Researcher: The target is UPF0311 protein C41B8_03396 from Salinisphaera, possibly a single domain of it: MALLLDSEVDMTEPQAPALTFICRLQVSLGEPVDFGVNALGRRRYVPITGGTVSGPYLSGRVLPGGGDWQTIRPDGVVDLRAQYAFELDCGTYIEMDNSGLRYAPPDVAAELAAGRAVSPSDYYFQTCARLNAAAGPYDWLTRTLFVAGAERHADQVDVELFALGLLSCDKREGQS

The starting design is a 77-residue minibinder: RAITDPDERADAHAAARERLRAEGVPIRDLEYPADPRGSRPYSGFVPERRGTSAERNALPDRVFRAVRAEFRRREAR

Co-folded model of the target and the binder:
Amino acid sequence: MALLLDSEVDMTEPQAPALTFICRLQVSLGEPVDFGVNALGRRRYVPITGGTVSGPYLSGRVLPGGGDWQTIRPDGVVDLRAQYAFELDCGTYIEMDNSGLRYAPPDVAAELAAGRAVSPSDYYFQTCARLNAAAGPYDWLTRTLFVAGAERHADQVDVELFALGLLSCDKREGQS
Amino acid sequence: RAITDPDERADAHAAARERLRAEGVPIRDLEYPADPRGSRPYSGFVPERRGTSAERNALPDRVFRAVRAEFRRREAR
Repeated sequence: MALLLDSEVDMTEPQAPALTFICRLQVSLGEPVDFGVNALGRRRYVPITGGTVSGPYLSGRVLPGGGDWQTIRPDGVVDLRAQYAFELDCGTYIEMDNSGLRYAPPDVAAELAAGRAVSPSDYYFQTCARLNAAAGPYDWLTRTLFVAGAERHADQVDVELFALGLLSCDKREGQS
Repeated sequence: RAITDPDERADAHAAARERLRAEGVPIRDLEYPADPRGSRPYSGFVPERRGTSAERNALPDRVFRAVRAEFRRREAR
């Protein structure tokens, strides 16, 4: 069986989606509330007390009153969902629903828990987000998926938010 | 009307930066270069992280109020 069809082997490289940088969030945290442990893990709530939004597409402040709901699983994975809001510089309000995972080996996790500086390359902290805005200049957020990388500090989380894909305005930047 | 144009936003931010610095408010620059894949560059600023916990928690709102005031002034034109 001659395989002149060796040319049928497709060596196509996978194509990653583009990422567009949206903003950096510096999210201020309050004292954690520990609900204790059960068979599913340890439950915690971390209040969000404020912060900043800085970036080419969104800028403003993080509103207090939101929070980060966490399950620390028996295997050490922190499964988290933060819900909060921004007030943009123009006065528009944006809702944020950010779900993700944080994982570090036990020795690194102990350093994080002690509030000591840990390189973000020594642990995993990645999220997926949904944003919501009223009809108007920011409602494109409701038609976009977002991902983020994050860094955990003692009283703050830094989040860099990216849109999955190129935004329409960027694809046609010269068409203003 | 809301300011959504990138150049207008940049001008308002630059004016607010100047005012905050003149008042001695502790801010630092935050720069993101253009991404070759089309992300825009960004030249802005954030509050410095210094002082007591209470001062660090209050500073973002003070900085935001200055930026927001500059936006309101320009939107009133």

Where does it sit?

Modeller: Across the target's strands and adjoining loops. The binder's second helix runs from target D155 past T52 and R61 to D89 and C90, while its strands and a loop cover F21 and S54 to Y57. All structures and binding outcomes here are computed, and none is measured.

Researcher: What does A to L at position 2 do?

Modeller: It is predicted to stabilize the complex. Binder A2, in the opening loop, only grazes target C90, whereas leucine rests against C90 and P137, probably burying more nonpolar surface. This design becomes the running best.

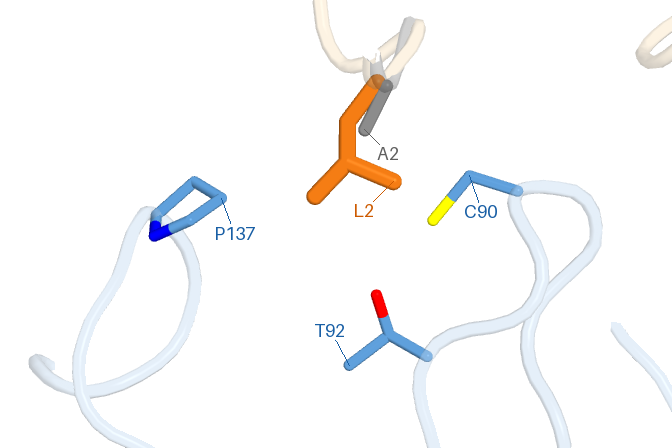
A to L at position 2 beside target C90, T92 and P137, with the old side chain gray, the new one orange and the target blue. In every panel, a dashed line is a polar contact in that particular model; the text follows the consensus of the predictions, so the two can differ.

Researcher: Y to F at position 32, with D to L at 61?

Modeller: The calculation strongly disfavors the pair. On the binder's first strand, phenylalanine keeps target F21 and reaches R24, but lacks the hydroxyl that bonds to E160. On the second helix, leucine touches target R61 but cannot replace the salt bridge. Either loss could be responsible.

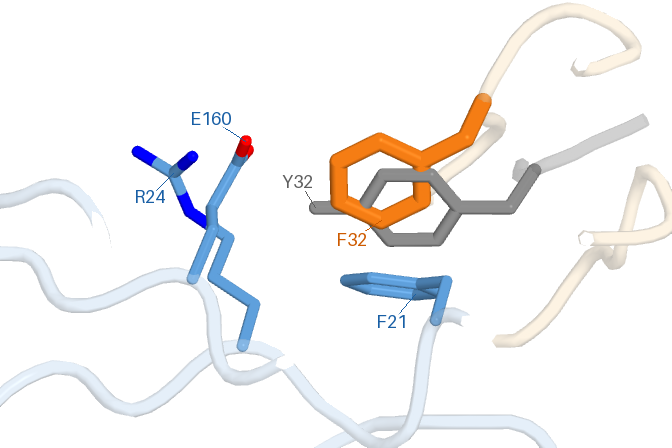
Y to F at position 32, with target F21, R24 and E160.

Researcher: Y to S at position 42, with V to E at 67?

Modeller: The predicted effect is strongly negative, and no reliable pose emerges. Serine removes the second-strand ring lying over target S54, G55 and P56. Glutamate would put an acid where valine meets target D89, inviting repulsion.

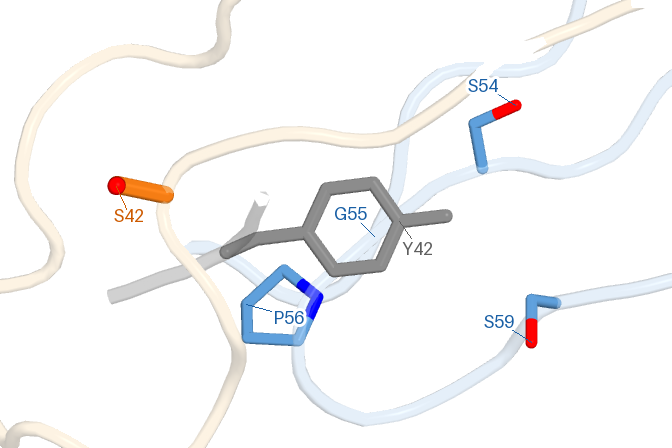
Y to S at position 42, overlaid on the earlier pose, with target S54, G55 and P56.

Researcher: D to Y at position 61?

Modeller: This is predicted to bind far more weakly, and its placement is uncertain. As with leucine, the charge that pairs with target R61 is gone, which suggests the salt bridge matters.

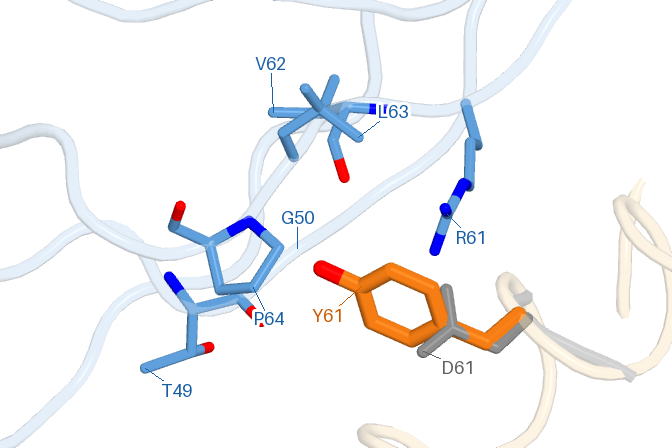
D to Y at position 61, overlaid on the earlier pose, near target T49, R61 and L63.

Researcher: R to H at position 9, with F to W at 64?

Modeller: The design is disfavored. On the first helix, binder R9 hydrogen-bonds to target S59 and the backbone of G55 and P56; the shorter histidine bonds to D89 instead, and binder H13 loses that partner. On the second helix, tryptophan keeps target G60, R61 and E87 but loses L88. The swaps' shares cannot be separated.

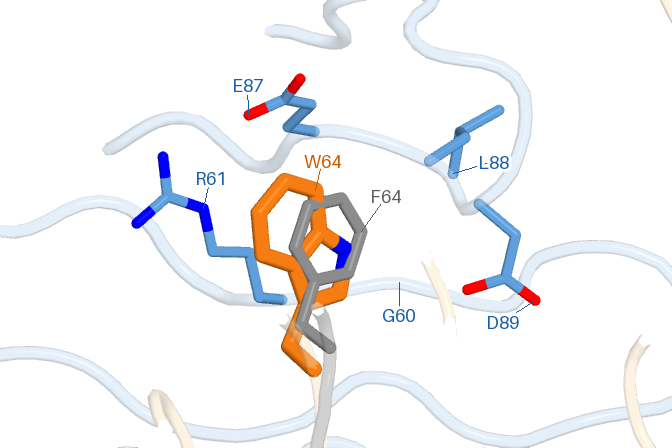
F to W at position 64, with target G60, R61, E87 and L88.

Researcher: F to M at position 64, with R to E at 68?

Modeller: Together they are predicted to destabilize the complex greatly. Methionine retains only target R61 and E87. A helical turn along, glutamate gives up arginine's hydrogen bonds to the backbone of target D89 and C90, perhaps repelled by this acidic patch.

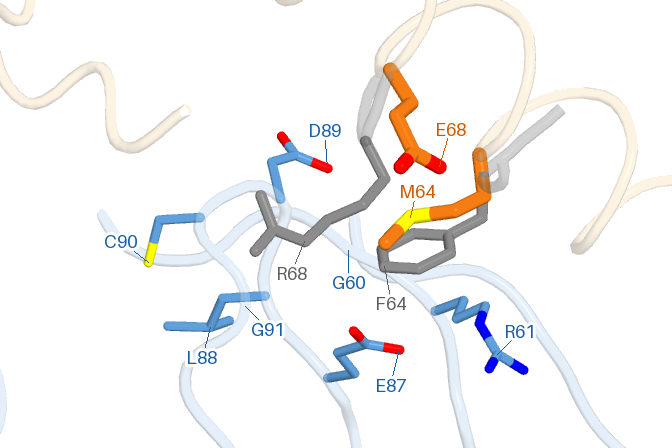
F to M at position 64 and R to E at 68, with target R61, E87, D89 and C90.

Researcher: F to A at position 45, with S to A at 53?

Modeller: Predicted binding is much weaker. Both original residues only brush the target. Binder A45, on the second strand, now makes a backbone hydrogen bond to target T52, and helical A53 touches T49. However, the pose shifts, breaking the bonds from binder Y32 and S39 to target E160 and F21. The originals may help position the binder.

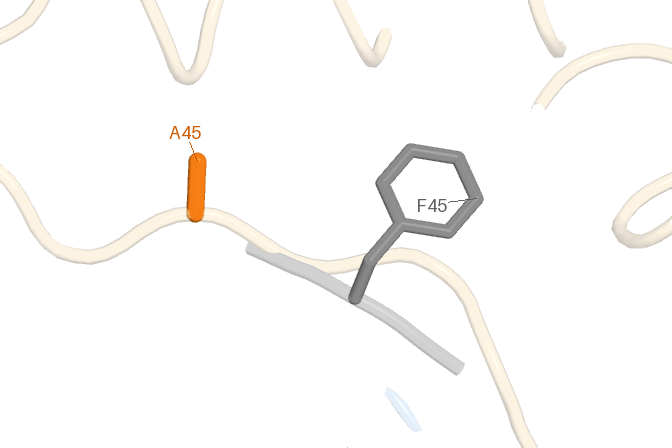
F to A at position 45, with the old binder overlaid on the new pose and no target residue close enough to draw.

Researcher: F to S at position 64?

Modeller: The calculation heavily disfavors it. Phenylalanine spans target G60, R61, E87 and L88, while serine reaches only R61, probably leaving a gap.

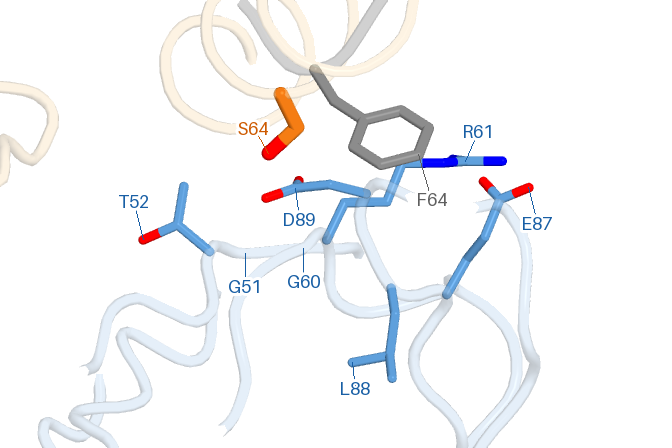
F to S at position 64, with target G60, R61, E87 and L88.

Researcher: Y to N at position 32, with G to E at 38?

Modeller: The predicted effect is strongly negative, with no dependable pose. Asparagine lacks the ring that meets target F21 and may be too short for E160. Glutamate could strain or crowd the binder loop, where glycine skims target Y57.

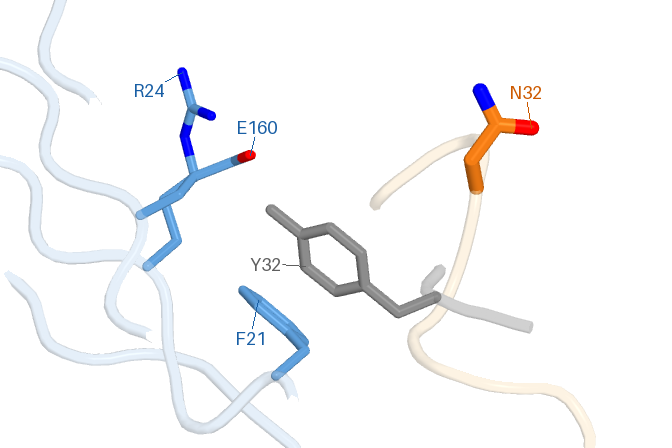
Y to N at position 32, overlaid on the earlier pose, with target F21, R24 and E160.

Researcher: R to V at position 28, with Y to I at 42?

Modeller: This design is predicted to bind more weakly. First-strand valine loses arginine's faint contact with target Q26. Isoleucine keeps target P56 but not S54 or G55, and the pose shifts. A flat ring may suit that stretch better than a branched side chain.

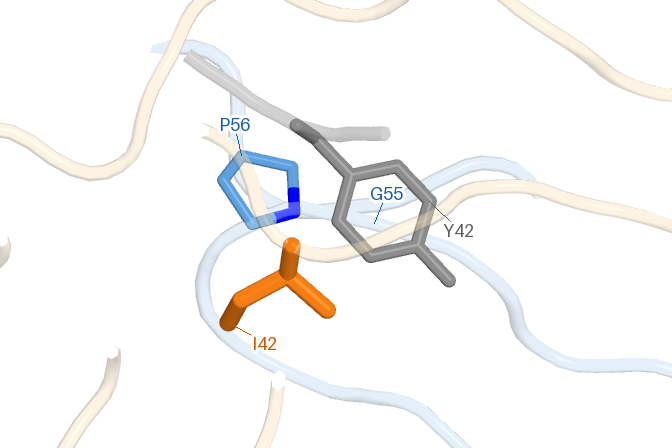
Y to I at position 42, with the old binder overlaid on the new pose, beside target G55 and P56.

Researcher: S to F at position 39, with R to K at 40?

Modeller: The pair is predicted to destabilize the complex severely. In the binder loop, serine bonds to the backbone of target F21, while arginine lies against Y57 and pairs with D170. Neither replacement holds a lasting contact, although lysine keeps the charge.

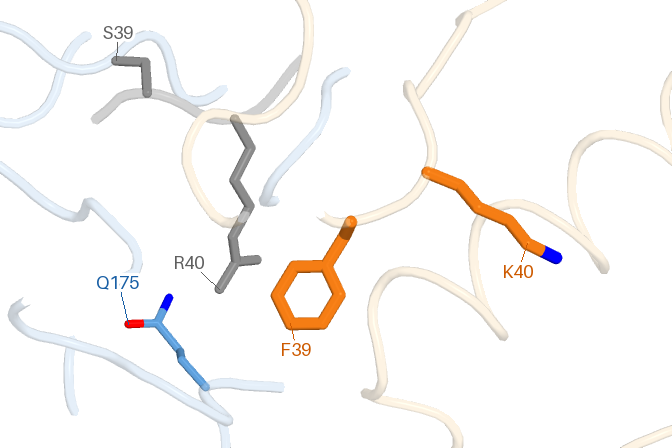
S to F at position 39 and R to K at 40, with the old binder overlaid on the new pose, near target Q175.

Researcher: F to M at position 71?

Modeller: Predicted binding is about unchanged. Late in the second helix, methionine keeps target D89 and loses C90, so the ring seems dispensable. The running best keeps phenylalanine.

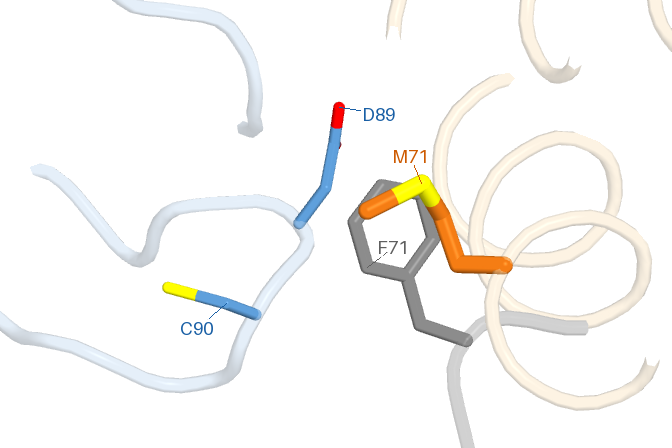
F to M at position 71, with target D89 and C90.

Researcher: F to Y at position 64?

Modeller: The predicted effect is neutral, and the swap is not kept. Tyrosine preserves the packing and adds hydrogen bonds to target E87 and the L88 backbone. These may only repay the cost of taking its hydroxyl out of water.

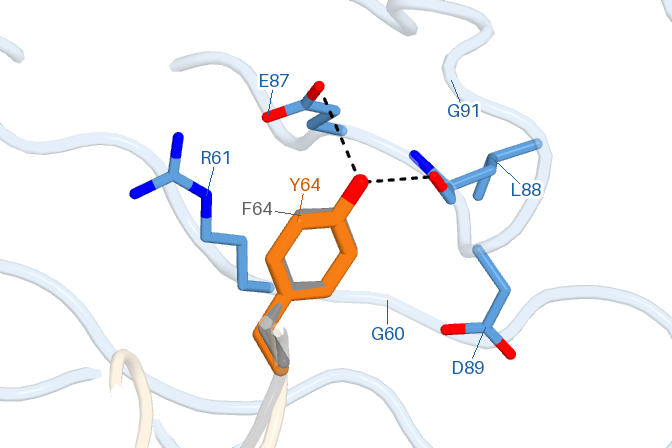
F to Y at position 64, with target G60, R61, E87 and L88.

Researcher: S to Y at position 39?

Modeller: It is strongly disfavored by the calculation. Tyrosine leans on target T20 and F21 but loses serine's backbone hydrogen bond. As with phenylalanine, a ring seems a poor substitute for a small donor.

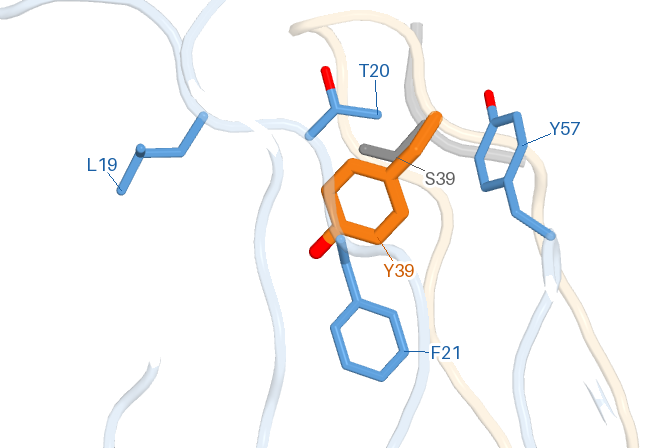
S to Y at position 39, with target L19, T20 and F21.

Researcher: V to H at position 67?

Modeller: Predicted stability hardly moves, so valine stays. Histidine still touches target D89 and adds a hydrogen bond to it, but binder F64 loses target L88 and binder R68 loses C90, possibly cancelling the gain.

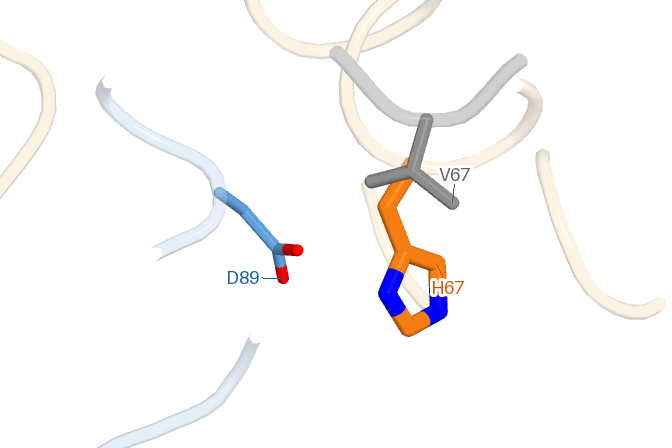
V to H at position 67, with target D89.

Researcher: L to S at position 2, with E to Y at 75?

Modeller: The calculation rates this level with the running best, which stands. Serine loses target C90 and P137, and tyrosine, at the second helix's end, loses glutamate's slight touch on C90. Given leucine's earlier benefit, that is surprising. A new salt bridge from binder R68 to target E87 might compensate.

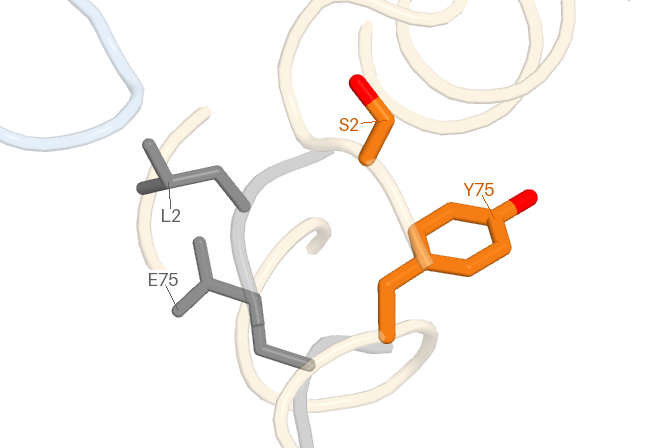
L to S at position 2 and E to Y at 75, with the old binder overlaid on the new pose and no target residue close enough to draw.

Researcher: R to K at position 37, with N to Q at 57?

Modeller: The design is predicted to bind more tightly and becomes the running best. Loop residue 37 only grazes target L166 either way. On the second helix, asparagine scarcely reaches target S28 and T49, whereas the longer glutamine hydrogen-bonds to T49 and the L29 backbone. That is a plausible cause, though neither swap appears alone.

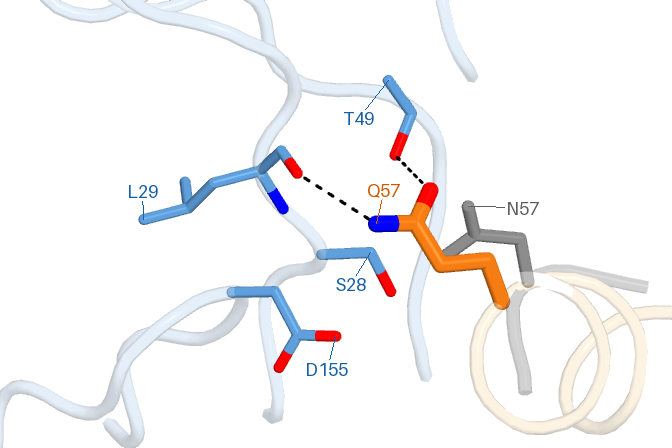
N to Q at position 57, with target S28, L29 and T49.

Researcher: Which design is best overall?

Modeller: That one, carrying L2, K37 and Q57. It has a confidently modelled interface and is predicted to bind far more tightly than the start: RLITDPDERADAHAAARERLRAEGVPIRDLEYPADPKGSRPYSGFVPERRGTSAERQALPDRVFRAVRAEFRRREAR

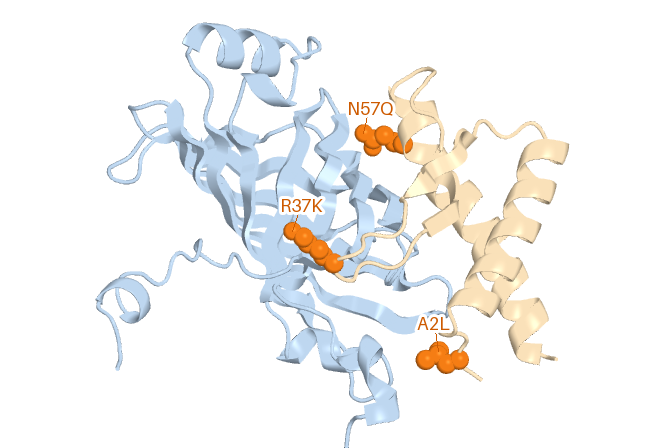
The final complex, target pale blue and binder pale orange, with side chains that differ from the start as orange spheres.

Researcher: What does this target want from a binder?

Modeller: The clearest evidence from the predictions favors an acid at binder position 61 facing target R61, phenylalanine or tyrosine at 64 over target G60, R61, E87 and L88, and serine at 39 for the target's F21 backbone. Leucine at 2 is favored over alanine, though it may be replaceable.

Paired swaps suggest, less firmly, keeping binder Y32 for target F21 and E160, Y42 over S54 to P56, and arginines at 9, 40 and 68, with Q57 reaching target L29 and T49. Position 67 tolerates histidine, and 71 methionine.

The predictions disfavor rings at 39, a small residue at 64 and losing the charge at 61. They also hint against placing acids near target D89 or trimming binder F45 and S53 together.